Scientist: The target is a carbohydrate kinase family protein from Nocardia: MRVIEAARAAQVPVLVNLGGSPLSDGVHRAAAGYEKLLVQTNVDDSAHTEAFTVARSLLAESNAAWVAVTAGAYGAVAVSRTDEVAAPAFPVTVRHTHCAGAAFSGGLLYGLREGWSMVRSMVLGSASGALRCARHHSAPLPTLAELEAVVAGGGLQRQQSRHAS

The starting minibinder is: SDDDDDRNYPFGPGDEDRRIIGLDIERLPDGSTILSFYDTLTEESFEVEYDDDTREELLELFYQTVLQLLRENQ

Co-folded model of the target and the binder:
């Protein structure tokens, strides 16, 4: 991928969301020796138990610094040469799944831009994906405050908690 | 633990602006592809949608656009 090579020449970190597509030869070559590359993909919910295996395979194949794999209702995982982490899913009534992977990567990028750890950034990504799936497809992008409320388990559940024991 | 949240940044030290380029590849059911760009520093984004017939032209446009944006923000 020529875009990854351009970012590498400028020493700018890159997140590539494959969207479930196989790793192309261009991405493979661009990833060789670039420590500032994160690769993201997904597995179906039915394959969620394979998420770490998929992540480790892509890590070895791509030589990326990290690989993240989303698994829908089962959250997300990520691996590097030294670390393996997992982030939860946030339960929502799903209206659609359009662009859920891009919403996850958007929240992940926000956290990484802020200097957060991989796992903390992934938690924000999971909240972003959950809100995207729960809202009308034309709804405004969620604010940081809304994402933090989902992470805390506060705003979406408050009315039901009032009447529960 | 709290010790892991802010200390395990994946890209290592030395990147003061923490700029990251996001690239998203989405294969659509009709066989076309959306390729999206995002820059966390400038917040600029754009995308192309291509099929087998338009792939070379639109990927070249995408690449040249990214090069221009990277130069403008150095």
């Amino acid at each position: 991928m020529r875009v990854i090579e351009a970012a590498r020449a400028a020493q700018v970190p890159v997140l590539v969301n494959l969207g479930g597509s196989p790793l192309s030869d261009g991405v493979h070559r661009a990833a060789a020796g670039y420590e500032k590359l994160l690769v993201q993909t997904n597995v179906d919910d039915s394959a969620h138990t394979e998420a770490f295996t998929v992540a480790r395979s892509l890590l070895a194949e791509s030589n990326a610094a990290w690989v993240a794999v989303t698994a829908g209702a089962y959250g997300a995982v990520a691996v590097s040469r030294t670390d393996e982490v997992a982030a939860p899913a946030f339960p929502v009534t799903v209206r659609h799944t359009h662009c859920a992977g891009a919403a996850f990567s958007g929240g992940l990028l926000y956290g990484l831009r802020e200097g957060w750890s991989m796992v903390r950034s992934m938690v924000l990504g999971s909240a972003s994906g959950a809100l995207r799936c729960a809202r009308h497809h034309s709804a405004p992008l969620p604010t940081l405050a809304e994402l933090e409320a989902v992470v805390a388990g506060g705003g979406l559940q408050r009315q039901q908690s009032r009447h529960a024991s | 633990s709290d010790d892991d949240d802010d200390r395990n940044y994946p890209f290592g030290p030395g990147d003061e602006d923490r700029r990251i380029i996001g690239l998203d590849i989405e294969r659509l059911p009709d066989g076309s592809t959306i390729l999206s760009f995002y820059d966390t520093l400038t917040e600029e984004s754009f995308e192309v949608e291509y099929d087998d017939d338009t792939r070379e032209e639109l990927l070249e446009l995408f690449y040249q656009t990214v090069l221009q944006l990277l130069r403008e923000n150095q």

Colleague: All structures here are computed, so every effect on binding is a prediction rather than a measurement.

Scientist: If you tried Asp2→Asn in the binder, what outcome would you anticipate?

Colleague: Essentially no predicted change. Neither side chain makes lasting contact with the target from this loop position, so the charge appears dispensable. The starting design remains the current lead.

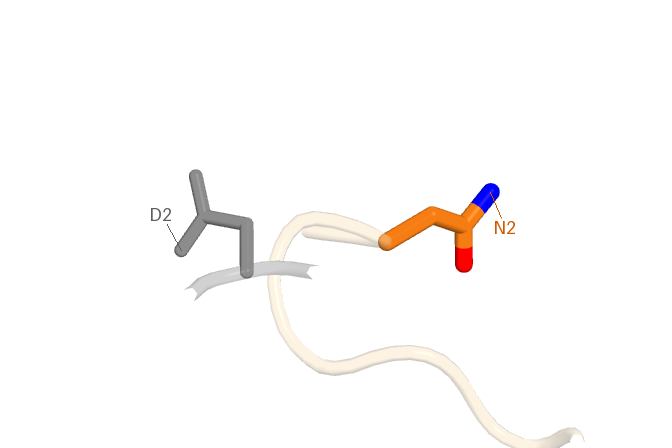
Asp2→Asn, with the old side chain gray and the new one orange; target residues, otherwise blue, are too distant to appear. Here and below, any dashes link polar atoms that lie close in one sampled model; the text counts only contacts that most of the models share.

Scientist: Is Arg18→Asn bad news for binding?

Colleague: Neither good nor bad, by prediction. In this binder loop, asparagine still rests against target Arg113 and hydrogen-bonds to its backbone, though arginine's contacts with target Glu114 and Gly115 go. Elsewhere, binder Asp15 gains a salt bridge to target Lys36, perhaps offsetting some losses. The substitution is not kept.

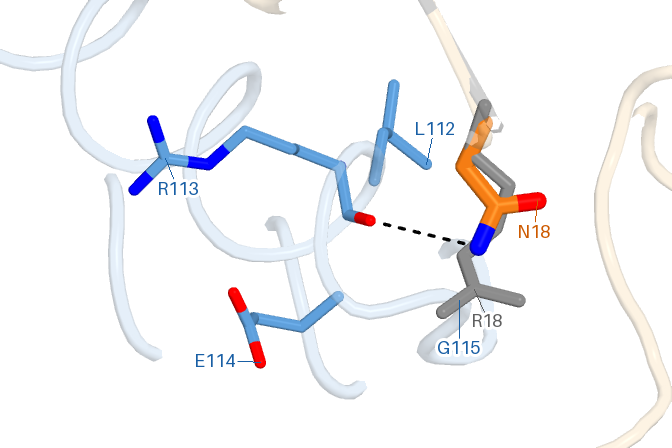
Arg18→Asn beside target Leu112, Arg113, Glu114 and Gly115.

Scientist: Will the target be bound less tightly after Ile21→Tyr?

Colleague: No, about equally tightly in the model. This residue in the binder's first strand forms backbone hydrogen bonds with target Pro13 and Leu15 and touches target Val12. Tyrosine preserves all that and also reaches target Ala7, without evident benefit. The current lead stays.

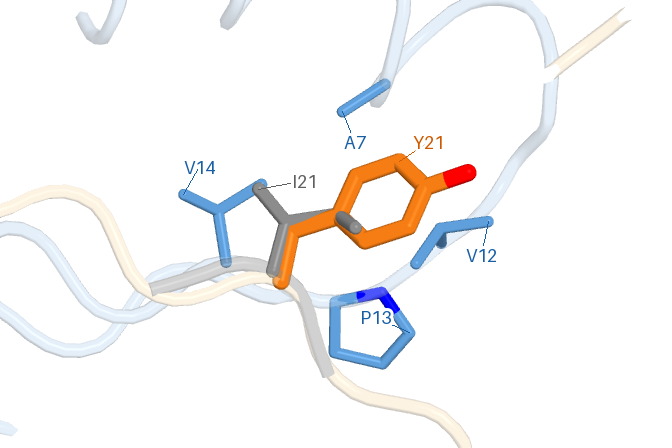
Ile21→Tyr with target Ala7, Val12, Pro13 and Val14.

Scientist: What would you expect from Leu23→Val, Ile25→Arg, Glu60→Asp and Phe62→Ile together?

Colleague: A predicted decline. The first strand keeps its backbone pairing, but Val23 no longer reaches target Val14 and Val16, and Arg25 gives up packing against target Met1 and Leu18. In the binder's helix, Asp60 loses the salt bridge to target Arg2, and Ile62 only grazes target Val3. Poorer hydrophobic packing may contribute, though no single substitution can be blamed.

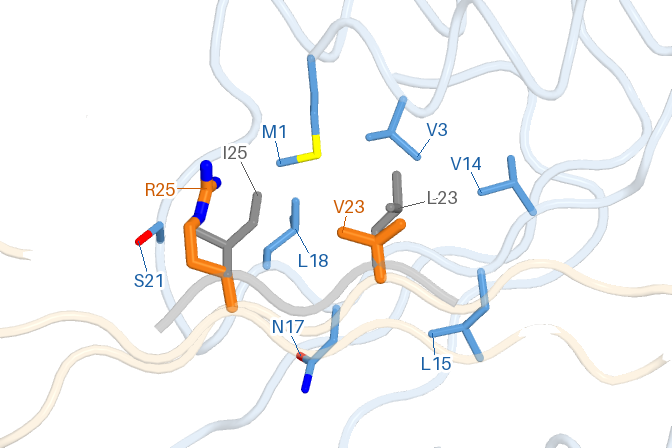
Leu23→Val and Ile25→Arg near target Met1, Val3, Val14, Asn17 and Leu18.

Scientist: Is the mutant with Asp5→Met, Leu41→Glu, Glu60→Asp and Tyr63→Phe bad news?

Colleague: Yes, very bad news for predicted binding. In the binder's loops, Met5 loses hydrogen bonding to target Ser117, and Glu41 loses a faint contact with target Arg113. In its helix, Asp60 drops the salt bridge to target Arg2, and Phe63 leaves target Val3. These losses may add up, but their shares are unclear.

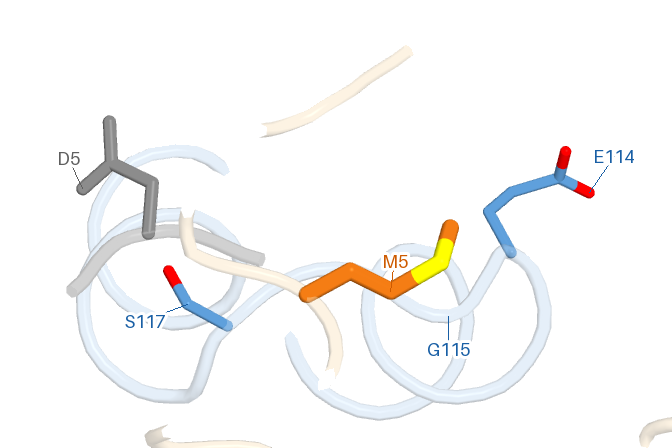
Asp5→Met near target Glu114, Gly115 and Ser117.

Scientist: Will the target be held less tightly after Pro10→Ser, Ile20→Val, Thr40→Ser and Leu41→Glu?

Colleague: Yes, far less tightly by prediction, and the binder cannot be placed reliably. All are loop positions. In the current lead, Pro10 nestles against target Trp66, Leu112 and Met118, while Ile20 and Thr40 both meet target Leu109. Trimming nonpolar surface and adding a charge could disrupt this region, but there are no trustworthy new contacts to confirm that.

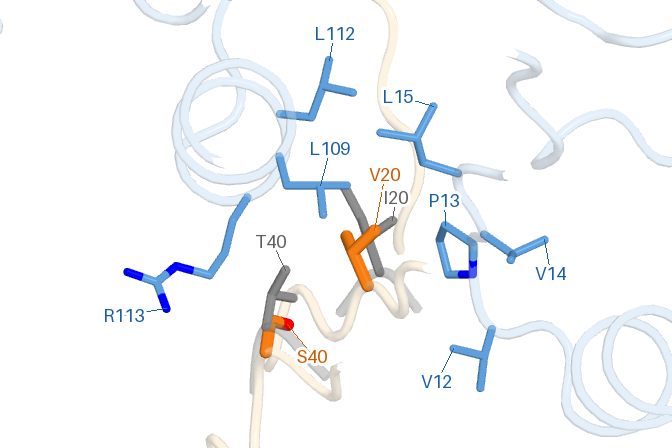
Ile20→Val and Thr40→Ser with target Pro13, Val14, Leu109, Leu112 and Arg113.

Scientist: What do you anticipate for Tyr9→Arg, Arg27→Gly, Thr40→Val and Glu60→Asp?

Colleague: A decline in modelled binding. Loop residue 9 trades target Leu112 and Gly115 for Ser117, and strand residue 27 loses a glancing contact with target Ser21. Binder Val40 keeps target Leu109 but stops packing against target Arg113. Here Asp60 retains the salt bridge to target Arg2, so losing that bridge cannot be the explanation.

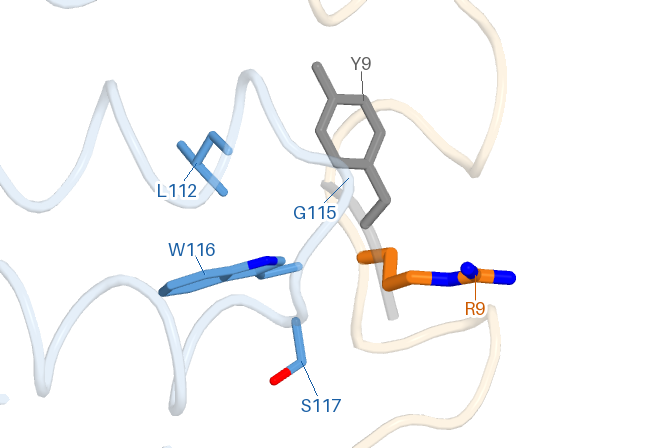
Tyr9→Arg beside target Leu112, Gly115, Trp116 and Ser117.

Scientist: Is Glu60→Leu alone bad news?

Colleague: Yes, predicted binding weakens. Leucine cannot form the salt bridge to target Arg2, and nearby binder Phe62 and Tyr63 lose contact with target Val3. This suggests that the charge pair helps seat the binder's helix. The starting design is still the current lead.

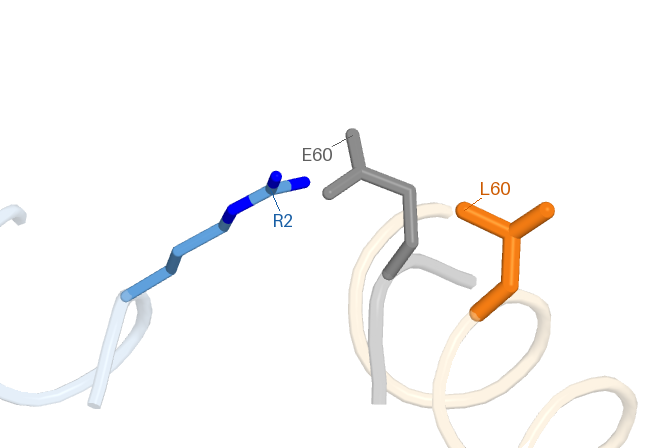
Glu60→Leu with target Arg2.

Scientist: Will binding be looser after Asp5→Tyr?

Colleague: No, it is expected to be about as tight. The loop exchanges hydrogen bonding to target Ser117 for packing against target Gly115. Those hydrogen bonds therefore seem replaceable, but the mutant is not carried forward.

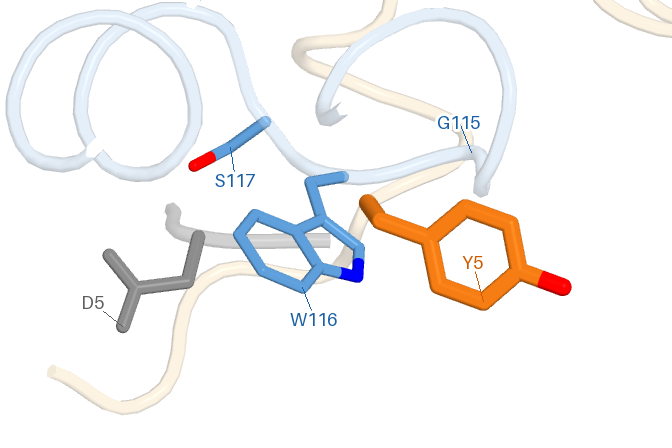
Asp5→Tyr near target Gly115, Trp116 and Ser117.

Scientist: If you tried Asp3→Asn, Arg18→Val, Asp52→Glu and Val66→Phe, what would you anticipate?

Colleague: A predicted improvement, and this mutant becomes the current lead. In the binder's helix, Phe66 covers target Ala6 as well as Val3, while binder Leu23 gains target Ile4. Val18 only brushes target Pro13 and Arg113, and loop positions 3 and 52 have no stable contact before or after. A larger ring covering the target's nonpolar helix face is a plausible cause, but its effect is not isolated.

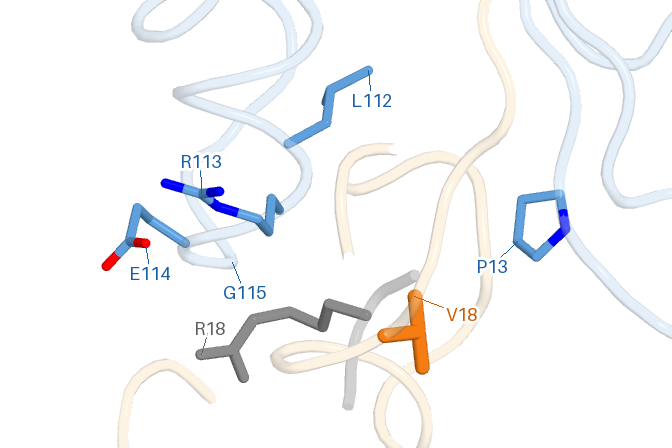
Arg18→Val with target Pro13, Leu112, Arg113, Glu114 and Gly115.

Scientist: Is Gly22→Leu bad news for this current lead?

Colleague: Yes, predicted binding is far worse, with no dependable bound arrangement. Gly22 lies between strand residues that pair with the target's backbone, and it just skims target Leu15 and Leu109. There is probably no room for leucine, so a residue with little contact may matter simply by being small.

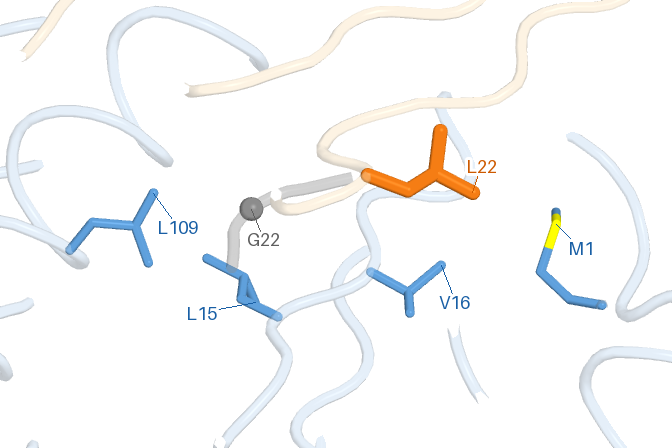
Gly22→Leu overlaid near target Met1, Leu15, Val16 and Leu109.

Scientist: Will the target be bound less tightly after Asp17→Lys?

Colleague: No, more tightly by prediction. The loop aspartate hardly reaches target Arg113, whereas lysine lies against target Glu114 and forms a salt bridge with it. That pairing apparently outweighs the nearby positive charge of Arg113. Binder Tyr9 also moves from target Leu112 to Ser117. Lys17 joins the current lead.

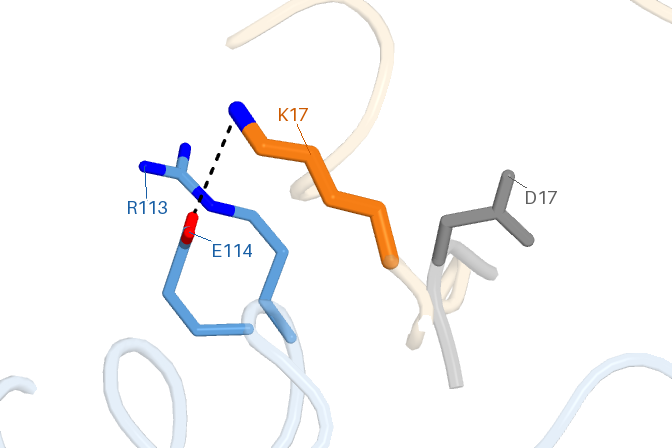
Asp17→Lys beside target Arg113 and Glu114.

Scientist: What would you expect from Asp6→Glu, Pro10→Arg, Lys17→Tyr and Tyr63→His?

Colleague: A large predicted decline, and the binder shifts on the target. Glu6 loses a marginal contact, Arg10 abandons the hydrophobic patch around target Trp66, and Tyr17 cannot form the salt bridge to target Glu114. His63 keeps target Arg2 but loses Val3. Several regions suffer together, so the cause remains unassigned.

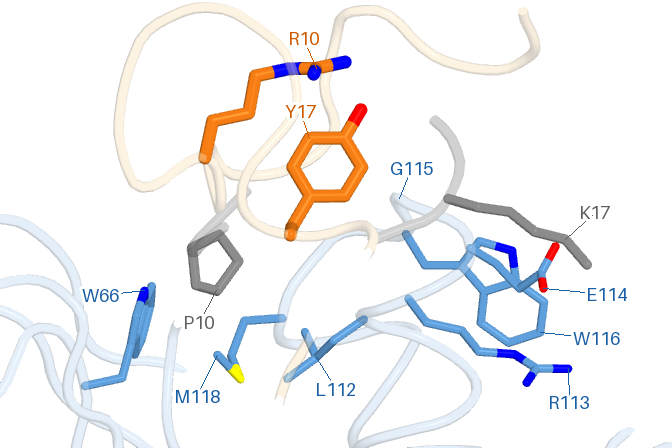
Pro10→Arg and Lys17→Tyr with target Trp66, Leu112, Arg113, Glu114 and Met118.

Scientist: Is combining Pro10→Lys, Glu16→Met, Ile25→Leu and Leu70→Phe bad news?

Colleague: Neither good nor bad in the model. Lys10 leaves the target's Trp66 patch, and loop residue Met16 loses backbone bonding to target Gly115. However, Leu25 swaps target Met1 for Leu18 and adds backbone bonding to target Gly19, while helix residue Phe70 reaches target Ala7 and Val12. Gains may balance losses, and Pro10 is evidently replaceable in this combination. The current lead stays.

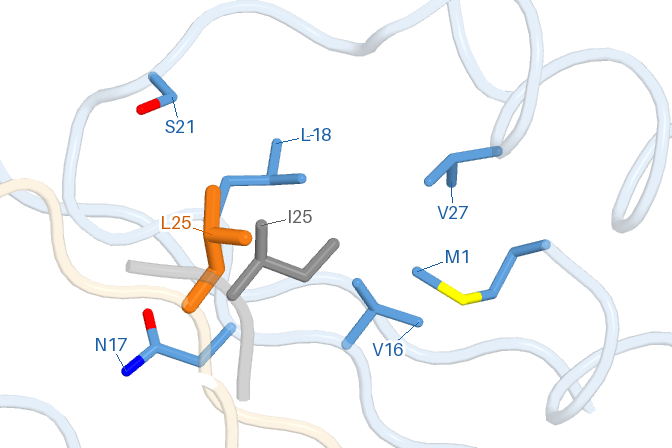
Ile25→Leu among target Met1, Val16, Asn17, Leu18, Ser21 and Val27.

Scientist: Will Asp4→Glu loosen binding?

Colleague: No, computed binding is about the same. The longer side chain loses the loop's hydrogen bond to target Ser117, which suggests that this bond contributes little. Asp4 stays.

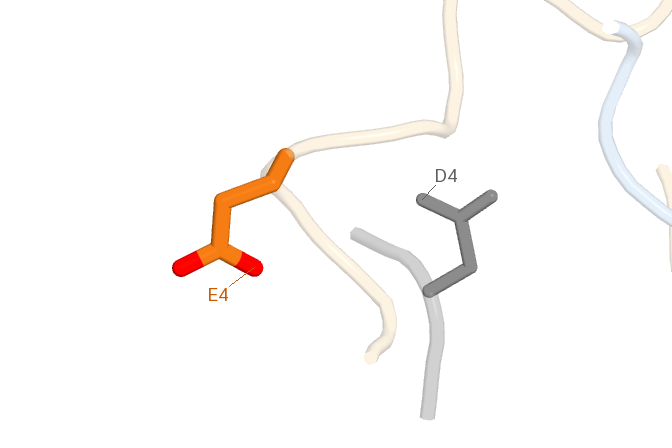
Asp4→Glu, with no target residue close enough to draw.

Scientist: What do you anticipate from Gly22→Leu now that Lys17 is present?

Colleague: A steep predicted decline, again without a credible placement. The salt bridge from Lys17 does not rescue the mutant, which fits the idea that leucine crowds the strand near target Leu15 and Leu109.

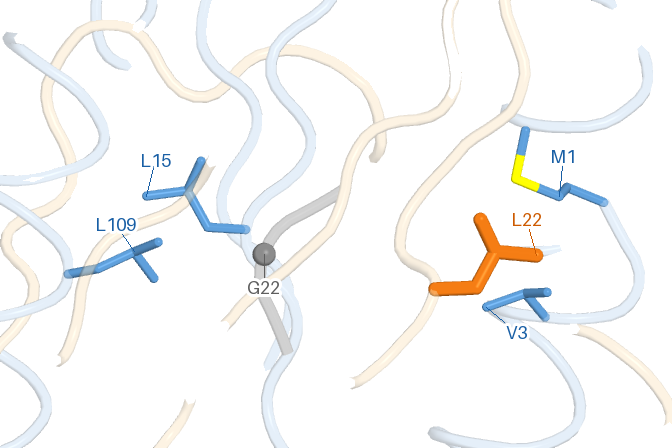
Gly22→Leu overlaid near target Met1, Val3, Leu15 and Leu109.

Scientist: Is Thr40→Glu bad news?

Colleague: Yes, very bad by prediction, and the binder's position becomes uncertain. The loop threonine sits against target Leu109 and Arg113. Glutamate might seem a natural partner for arginine, but its longer, charged side chain probably fits poorly beside the leucine. Thr40 stays.

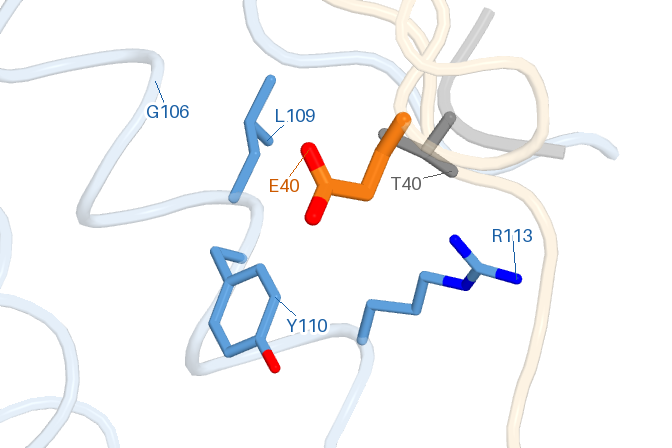
Thr40→Glu with target Gly106, Leu109, Tyr110 and Arg113.

Scientist: Will the current lead bind less tightly with Asp2→Asn?

Colleague: No, about equally tightly by prediction. As before, neither residue engages the target persistently, and the substitution is not kept.

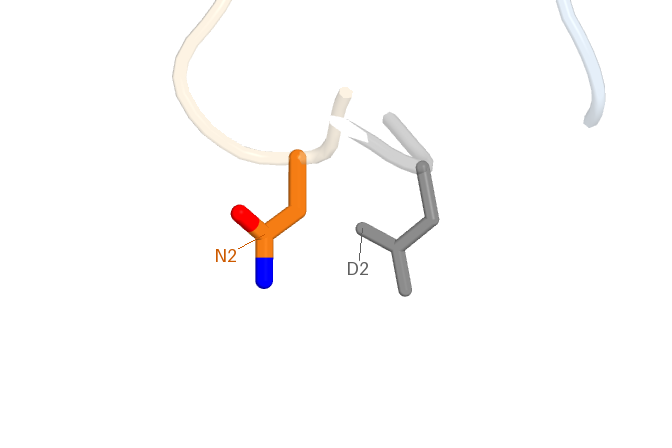
Asp2→Asn, with no target residue near enough to show.

Scientist: What outcome would you anticipate for Asn8→Glu, Pro13→Asp, Lys17→Val and Thr42→Ser in the binder's loops?

Colleague: A large predicted decline. Glu8 loses packing against target Trp66 and Asp83 and backbone bonding to target Met118, while Val17 forfeits the salt bridge to target Glu114. Binder positions 13 and 42 have no lasting contact either way. The losses at 8 and 17 are the likeliest causes, although altered loop shape could contribute.

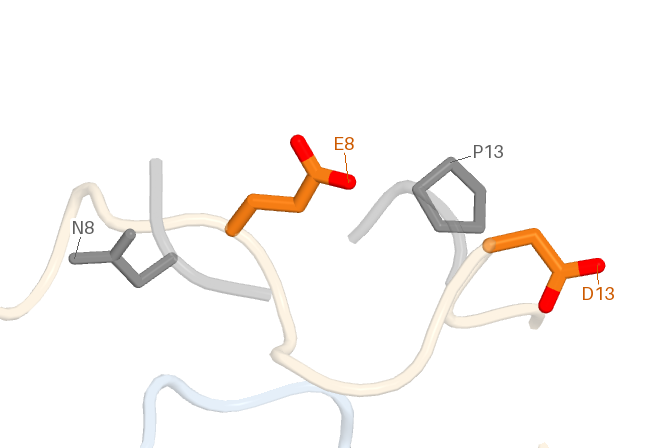
Asn8→Glu and Pro13→Asp, with no target residue close enough to appear.

Scientist: Which design comes out best overall?

Colleague: The predictions favor the current lead, which carries Asp3→Asn, Asp17→Lys, Arg18→Val, Asp52→Glu and Val66→Phe and has a confidently modelled interface: SDNDDDRNYPFGPGDEKVRIIGLDIERLPDGSTILSFYDTLTEESFEVEYDEDTREELLELFYQTFLQLLRENQ

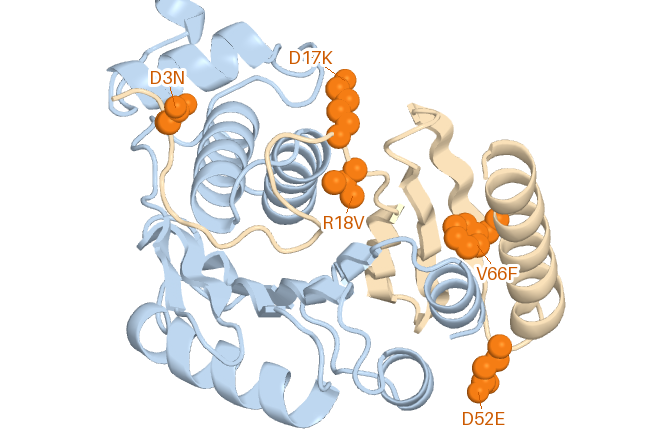
The final complex, with the target pale blue, the binder pale orange and side chains that differ from the start as orange spheres.

Scientist: What does this target want from a binder?

Colleague: The predictions favor a strand whose residues 21, 23 and 25 pair with the backbone of target Pro13, Leu15 and Asn17. Around that pairing, they favor hydrophobic side chains at binder positions 20, 23 and 25, isoleucine or tyrosine at 21, and glycine at 22.

On the binder's helix, they favor Glu60 opposite target Arg2, with aromatics at 62, 63 and 66 covering target Val3 and Ala6, although Phe66 succeeds only as part of a group. In the loops, they favor Lys17 facing target Glu114 and a compact Thr40 beside target Leu109. Binder Asn8 and Pro10 cover the target's Trp66 patch, but their separate worth is uncertain.

They argue against bulk at binder position 22, glutamate at 40, removing the charge at 60, and stripping several packing contacts without replacing them. The single substitutions at positions 2, 4 and 5 make little predicted difference.